Choosing side chains for a nanobody against an arginine-rich face of arsenate reductase

The difficulty with this site is that it asks for two kinds of chemistry at once. The target is a bacterial arsenate reductase, and the surface in question mixes several arginines with a greasy patch of methionine, leucine and alanine, plus a proline and two glutamates. Acids on the binder can pair with the arginines, but they sit poorly against the greasy patch, and aromatic rings have the opposite problem. The binder is a nanobody, numbered here sequentially along the chain. All the structures are models, and every effect on binding described below was calculated by a scoring program, not measured at the bench.

Target, arsenate reductase: MVTVYEKRTCTTCRQLSALLAERGVDAERVEYHVEGLREDELRELLRKAGLRPSQALRMREDGAGELAAAGDEEAIVAAMVARPELLQRPIVVNGDRAVLARPVERVLEIL
Starting nanobody: QVQLVESGGGLVQPGRSLRLSCAASGYPFEFYTHAWYRQAPGKQRELVASIDPRGSPFYADSVKGRFTISRDNGKNTVYLQMNSLKPEDTAVYYCNVDDDDYWGQGTQVTVSS

Here is the predicted structure of the unmutated complex.
Amino acid sequence: MVTVYEKRTCTTCRQLSALLAERGVDAERVEYHVEGLREDELRELLRKAGLRPSQALRMREDGAGELAAAGDEEAIVAAMVARPELLQRPIVVNGDRAVLARPVERVLEIL
Amino acid sequence: QVQLVESGGGLVQPGRSLRLSCAASGYPFEFYTHAWYRQAPGKQRELVASIDPRGSPFYADSVKGRFTISRDNGKNTVYLQMNSLKPEDTAVYYCNVDDDDYWGQGTQVTVSS
Repeated sequence: MVTVYEKRTCTTCRQLSALLAERGVDAERVEYHVEGLREDELRELLRKAGLRPSQALRMREDGAGELAAAGDEEAIVAAMVARPELLQRPIVVNGDRAVLARPVERVLEIL
Repeated sequence: QVQLVESGGGLVQPGRSLRLSCAASGYPFEFYTHAWYRQAPGKQRELVASIDPRGSPFYADSVKGRFTISRDNGKNTVYLQMNSLKPEDTAVYYCNVDDDDYWGQGTQVTVSS
């Protein structure tokens, strides 16, 4: 069973759900934009995925471009905790491994 | 305005190589994941390769070991080096930028004797 950090209305998240179902993989789903993210939880997600905060920004969100250009990774962490929608999705966790599943086929790397 | 322009396609014999380029403009290129997809006549568009902001590549099984995706953030360009081409690789190849779902016009690759 994997854990999926997602937003239910996101097209990529729905495509990932279909792929996991096709592969018979059970998933616990976390709607992080509603439930929020603790800072320690966010840092652990990014560590497992091997991503700096700037590499996990959802660039379509207001203010994300400015955050990226400023180059302050700690400010990006703080921003993501304050506005969880700034974190790009879906992120899949399988034990000690995680991946930002964009494209969704990247999930296959950690299954 | 986001633009993606593919080039480098053509007609080649089996076993030969081609290098595709995707020139990008209108967005902060270095922060985005880019991908190559392909579509053969009568088939659905399929992922060929992707490359994320770290430079970490991902490949479809059908091209692994033969194709190499790379990026040059200084030139806002994504490349696909296609070696050991097979007739099955015949398709229109499309460049894609993730998150915004923008696509290029496509470049035809034909592998035939």

In the starting model, binder F31 and Y32 (CDR1) packed on target M59, with F31 also on A68. In CDR2, D52 formed a salt bridge with R106, S56 hydrogen-bonded to R106, and F58 packed on E105, R106 and E109. R54 bonded to the backbone of A49 and G50 but sat close to R106, a like charge. In CDR3, D98 paired with R102 and D99 with R58. Each variant below changed the working design, meaning the best one so far.

The first variant was D52N, in CDR2. Computed binding went down by a large margin, so D52 stayed. The aspartate had paired with target R106; asparagine is similar in size but uncharged, so losing that pairing is a plausible reason. The variant's own pose was too uncertain to confirm it.

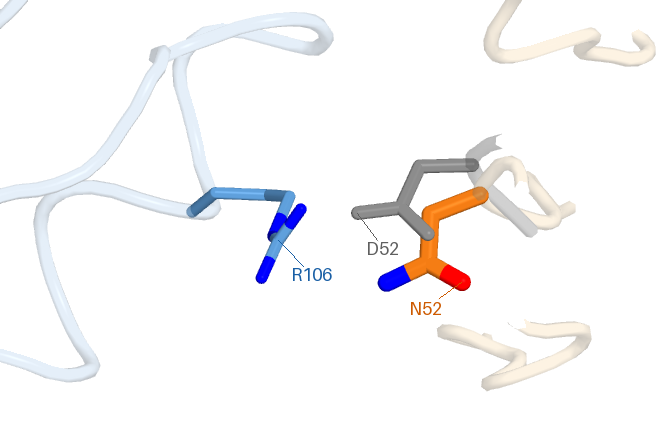
Close-up of D52N near target R106, with the old side chain in gray, the new one in orange and the target in blue. Throughout, dashed lines are the polar contacts of just the one model drawn; the text counts only contacts that most of the models share.

Next came S50R + D99N, joining CDR2 and CDR3. This variant fell far behind in the prediction and was dropped. S50 had packed on P103, while D99 had paired with R58 and bonded to Q88 and the M59 backbone. The pair added a positive charge and removed a negative one beside an arginine-rich surface, which probably hurt, though the two edits can't be separated.

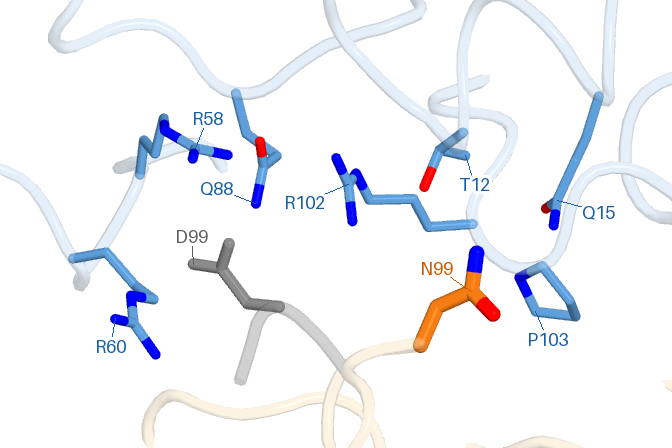
D99N laid onto the earlier design's pose, with target residues including R58, R60, Q88 and R102.

F31L + T33E changed two CDR1 positions. Computed binding again dropped steeply, and the working design stood. F31 had packed on M59 and A68; T33 had only grazed R102. Leucine is greasy but lacks the flat aromatic ring, which may have mattered. A glutamate near R102 looks reasonable on charge, yet it did not rescue the variant.

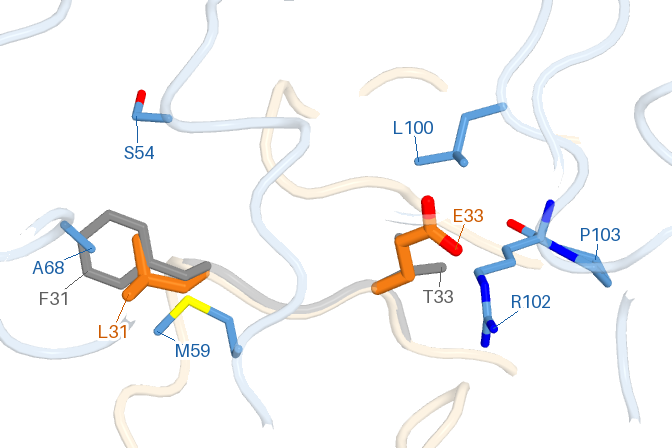
F31L and T33E laid onto the earlier design's pose, with target residues including M59, A68 and R102.

F31I + P57L paired a CDR1 edit with one in CDR2. It came out far behind, and neither edit was kept. Isoleucine, like leucine, offers grease without a ring at the M59 and A68 patch. P57 had made only slight contact with R106 and E109. With no dependable pose for the variant, the share of each edit stayed unknown.

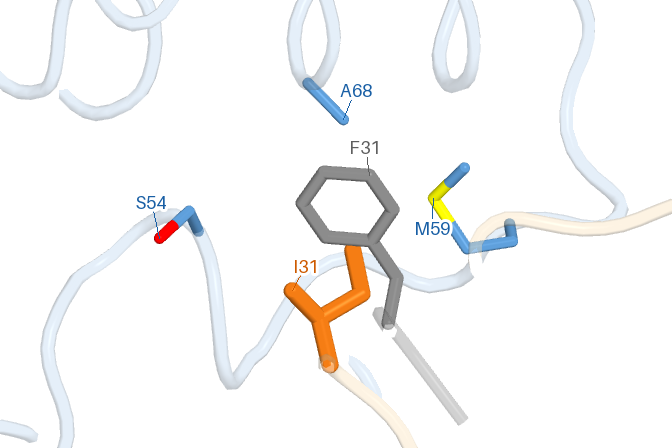
Close-up of F31I beside target S54, M59 and A68.

D99S was a single edit in CDR3. Computed binding went down, though less drastically than in the variants above, and D99 was retained. The aspartate's salt bridge with R58 and its bonds to M59 and Q88 disappeared, leaving serine with glancing contact at R102 and P103. Serine is small and uncharged, so in this design it probably could not replace what the acid had been doing.

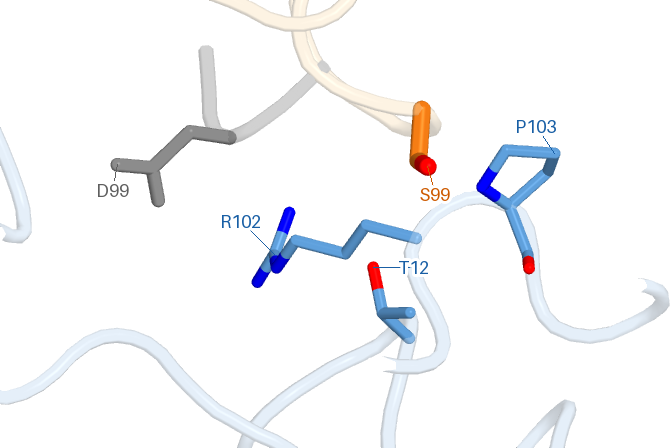
D99S, with the old binder laid onto the new pose, near target T12, R102 and P103.

F31I + Y32P altered both CDR1 aromatics together. The prediction put it far behind, so both rings stayed. I31 packed on L57 and A68 but no longer on M59, while P32 still touched M59. Y27 and P53 picked up packing on M59 and Q55, and D98 gained a bond to Q88, but R54 and D99 each lost a backbone bond. Trading two aromatic rings for smaller groups likely cost more than those gains returned.

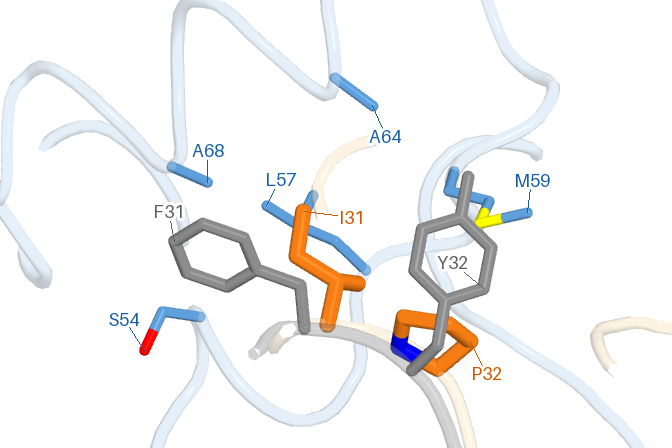
Close-up of F31I and Y32P with target S54, L57, M59, A64 and A68.

D52T + S56E put both edits in CDR2, near R106. Computed binding fell sharply, and the variant was discarded. The aspartate's salt bridge and the serine's hydrogen bonds had both involved R106. Glutamate could in principle supply the charge that threonine gave up, but no reliable pose emerged to show whether it did, so the contacts leave the loss unexplained.

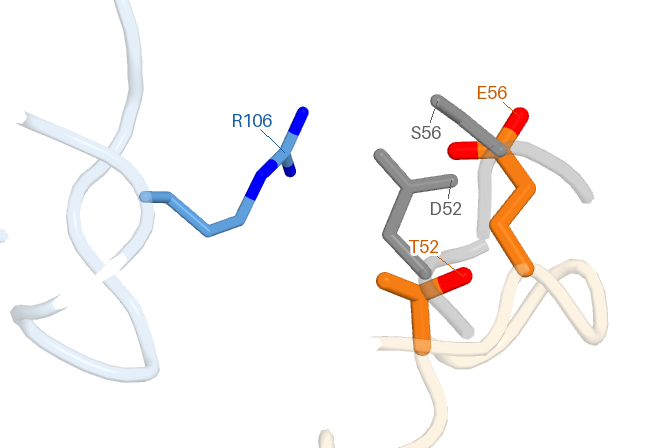
Close-up of D52T and S56E near target R106.

D52R + R54K also worked within CDR2. It landed far behind the working design and went no further. R52 put a positive charge where an acid had faced R106, and K54 kept the positive charge already close by. Repulsion between like charges is the simplest inference, although the model could not place the variant with confidence.

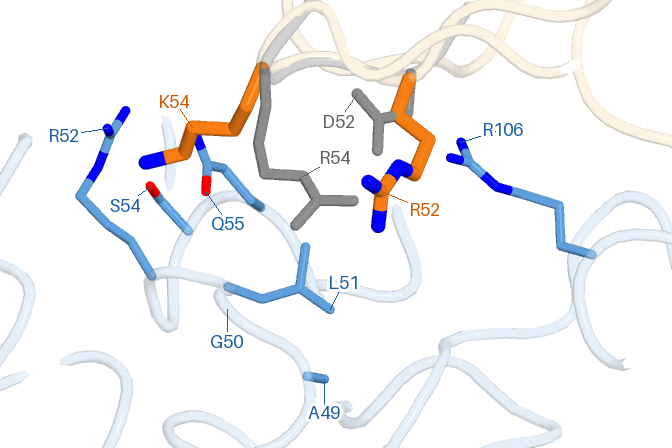
D52R and R54K laid onto the earlier design's pose, with target residues including G50, L51, Q55 and R106.

S56Y + D100W made two positions larger and aromatic, one in CDR2 and one in CDR3. Computed binding went down heavily, and S56 and D100 remained. Y56 held no stable contact with the target, whereas S56 had bonded to R106, and the neighboring D52 lost its salt bridge there too. W100 merely brushed R60, as D100 had. The bulk of tyrosine may have disturbed the polar contacts around R106.

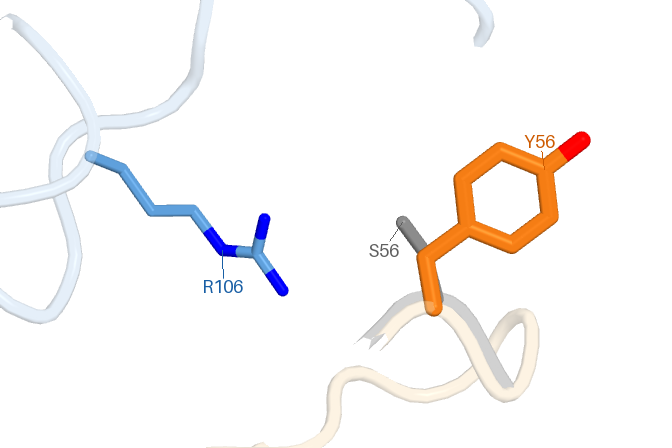
Close-up of S56Y near target R106.

F31W + S50A tested a larger aromatic in CDR1 and a smaller residue in CDR2. The variant was predicted to bind much less well, so it was set aside. Tryptophan is aromatic, so a ring alone was evidently not enough here; its extra size may have been a poor fit against M59 and A68. Alanine removed the hydroxyl at the position that packed on P103. Without a trustworthy pose, neither edit could be blamed.

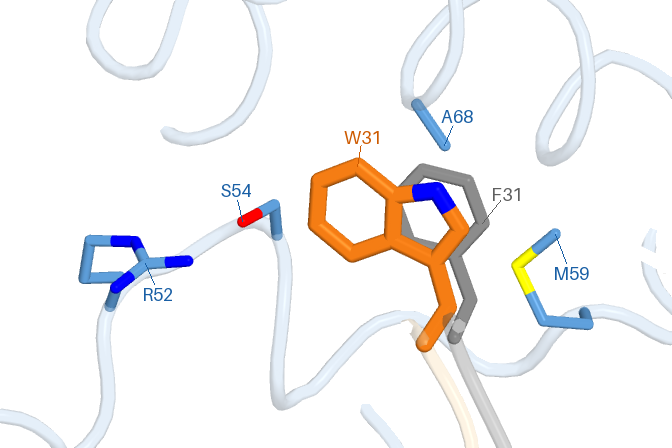
Close-up of F31W beside target R52, S54, M59 and A68.

F58D + D100Q swapped a CDR2 aromatic for an acid and a CDR3 acid for an amide. It came out behind in the prediction, by a moderate margin, and F58 and D100 stayed. The nanobody settled into a different pose, where D58 paired with R8 instead of packing on E105, R106 and E109. An acid would sit awkwardly beside two glutamates, which may be why the original placement was abandoned.

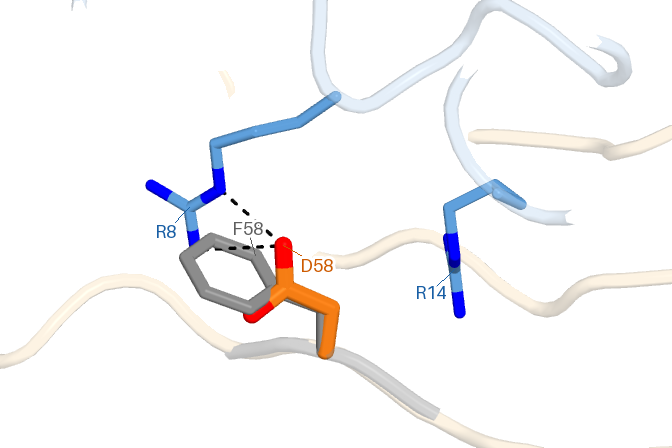
F58D, with the old binder laid onto the new pose, near target R8 and R14.

R54A shortened a CDR2 side chain to a methyl group. Computed binding went up, and A54 was carried forward into the working design. The arginine's bonds to the A49 and G50 backbone were lost, and alanine only skimmed G50, L51 and Q55. Even so, F31 gained packing on S54 and P53 on Q55. Removing a positive charge close to R106 probably outweighed the lost hydrogen bonds.

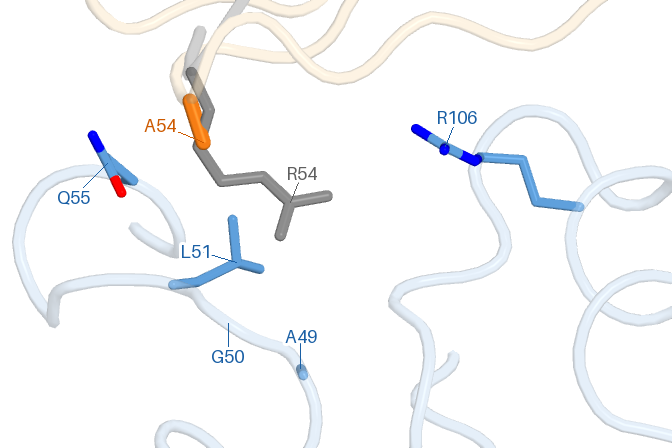
Close-up of R54A with target A49, G50, L51, Q55 and R106.

F31R + Y32L returned to the CDR1 aromatics, now with A54 in place. The variant trailed the working design by a wide margin and was rejected. R31 still packed on M59 and A68, and bonded to the A68 backbone, but contact with S54 was gone. L32 kept to M59, and D100 gained a salt bridge with R60. A charged side chain over a greasy patch is a likely cost, and these new polar contacts did not make up for it.

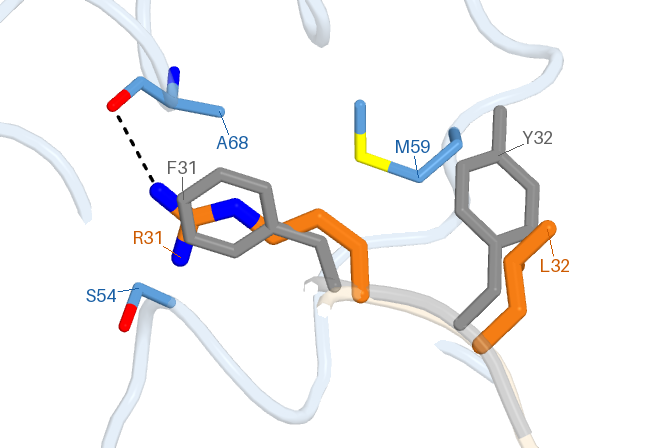
Close-up of F31R and Y32L with target S54, M59 and A68.

P28F + D52N combined a new CDR1 aromatic with an edit already seen alone. This time computed binding went up, and both edits joined the working design. F28 packed on M59 and G65, where P28 had barely reached M59. N52 gave up the salt bridge with R106 and made only light contact with L51 and R106. The added greasy contact is one plausible source of the gain. D52N may also have cost less once R54 no longer crowded R106, but no variant tested that.

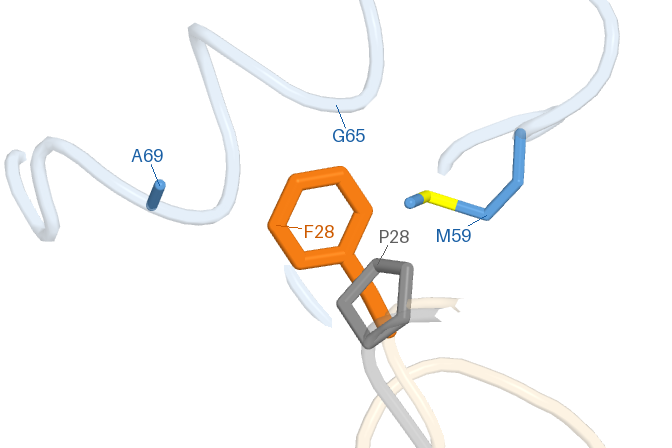
Close-up of P28F with target M59, G65 and A69.

F28Y + S50Y added a hydroxyl to the new CDR1 ring and a large aromatic in CDR2. Computed binding dropped a long way, and the working design was unchanged. F28 had packed on M59 and G65, and S50 on P103. A polar hydroxyl may not suit the greasy patch, and tyrosine is far bulkier than serine at position 50. The pose was too unsure to say which edit did the damage.

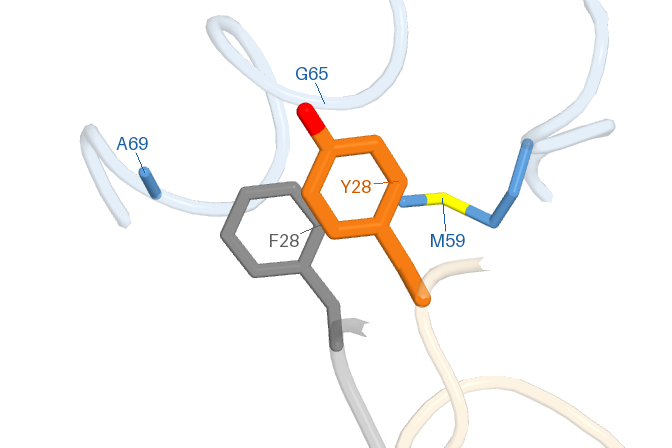
Close-up of F28Y with target M59, G65 and A69.

F58Y + D98F kept an aromatic in CDR2 and put one in place of a CDR3 acid. It finished behind in the prediction, by a clear but not extreme margin, so neither edit was adopted. Y58 packed on P103, E105 and R106 but no longer on E109. F98 packed on R102 and P103 without the salt bridge to R102. L47, S50 and D99 each lost a packing contact as well. Losing the charge pair is a reasonable suspect, though not an isolated one.

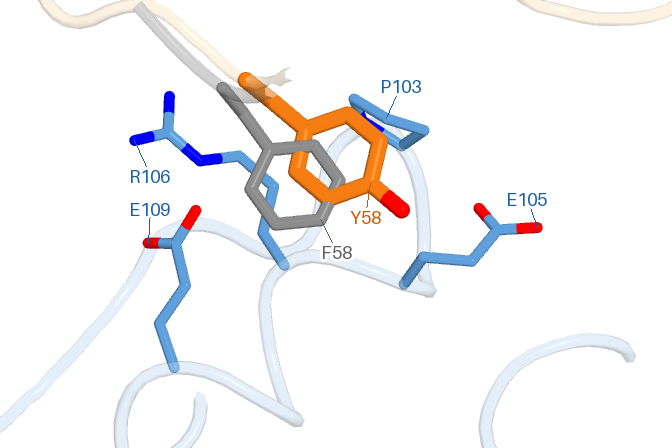
Close-up of F58Y with target P103, E105, R106 and E109.

H34Y + D99G coupled a CDR1 edit with one in CDR3. The variant came out ahead, and both edits were carried forward. Position 34 had no steady contact with the target before or after. D99 was by now credited only with packing on R60, and G99 replaced that with a hydrogen bond from its own backbone to R60. F28 also gained packing on A68 and A69. With little left for the acid to lose, glycine may have been an easy exchange, but the share owed to Y34 is unknown.

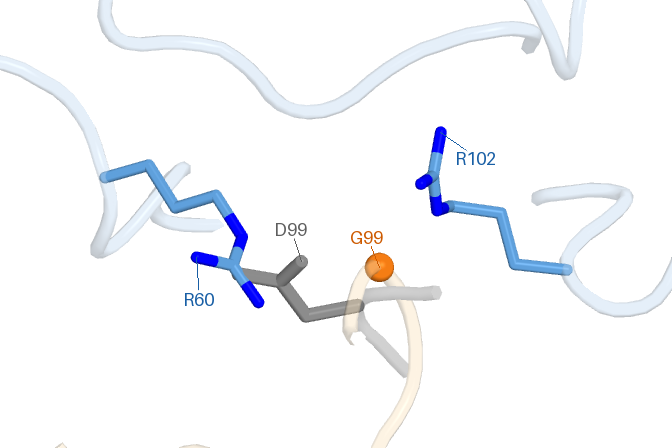
Close-up of D99G with target R60 and R102.

F58N tested the CDR2 aromatic by itself. Computed binding went down by a large amount, and F58 stayed. N58 still packed on R106 and E109 and gained a hydrogen bond to E109, while D100 formed salt bridges with R60 and R102. Against that, packing on E105 was gone, as were F28's contact with A68 and the P57 backbone bond to R106. The small polar amide likely could not replace the broad phenyl surface.

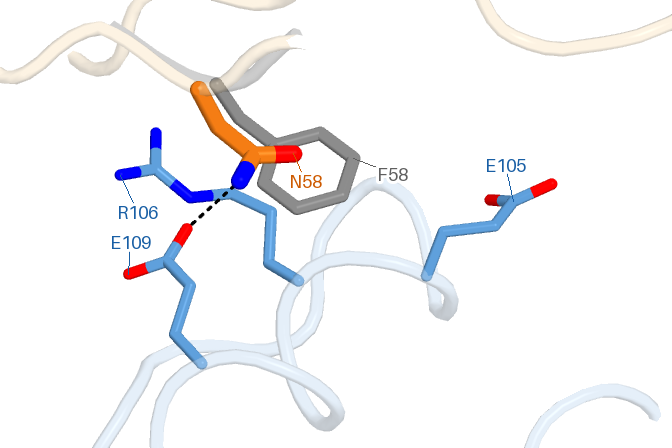
Close-up of F58N with target E105, R106 and E109.

P57W was the last variant, a single edit in CDR2. It fell behind in the prediction, by a moderate margin, and P57 was kept. W57 held the same backbone hydrogen bond to R106, and the only recorded loss was F28's packing on A68. The contacts hardly account for the result.

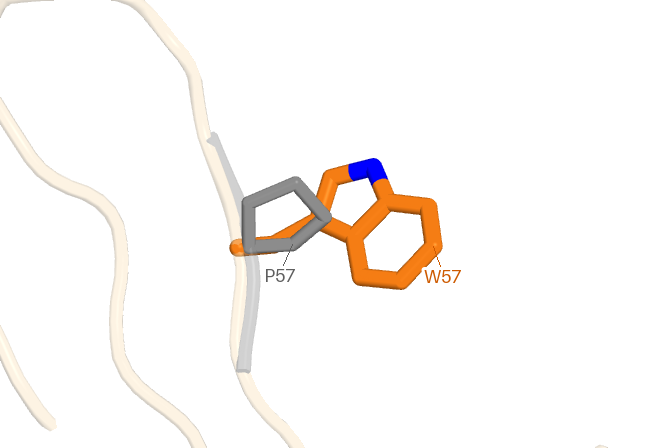
Close-up of P57W, where no target residue is close enough to be drawn.

The overall best was therefore the working design that came out of H34Y + D99G. It carried P28F, H34Y, D52N, R54A and D99G, and was predicted to bind far better than the starting nanobody.

Final nanobody: QVQLVESGGGLVQPGRSLRLSCAASGYFFEFYTYAWYRQAPGKQRELVASINPAGSPFYADSVKGRFTISRDNGKNTVYLQMNSLKPEDTAVYYCNVDGDDYWGQGTQVTVSS

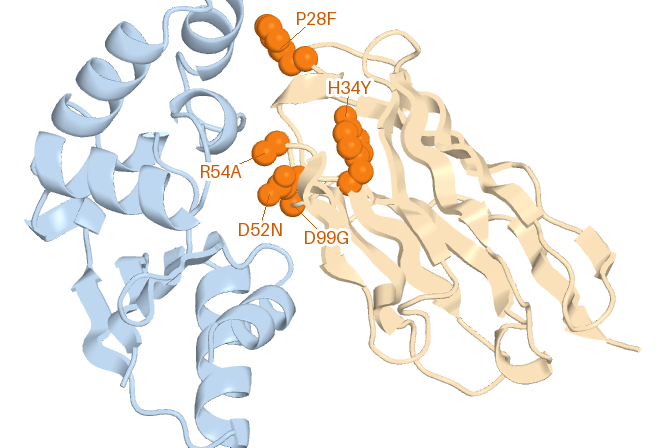
The whole final complex, with the target in pale blue, the binder in pale orange and the side chains that differ from the start as orange spheres.

For this target, the predictions favored a greasy, aromatic CDR1 against M59, G65, A68 and A69. Phenylalanine served at 28 and 31, and tyrosine at 32. Every replacement at 31 lost, whether leucine, isoleucine, tryptophan or arginine, but always alongside another edit. In CDR2, F58 over E105, R106 and E109 had the firmest support, since F58N alone cost a great deal. Small S50 against P103 and S56 bonded to R106 were best left alone, though their replacements were only tried in pairs.

Charge needed more care. The predictions favored keeping D98 paired with R102, and avoiding positive charge at 54, near R106. Acids at 52 and 99 mattered in the starting design, yet N52 and G99 were accepted later, each with a partner edit, so neither acid was indispensable. The safest reading is to put rings on the greasy patch, keep an acid facing R102, and recheck the other charges whenever their neighbors change.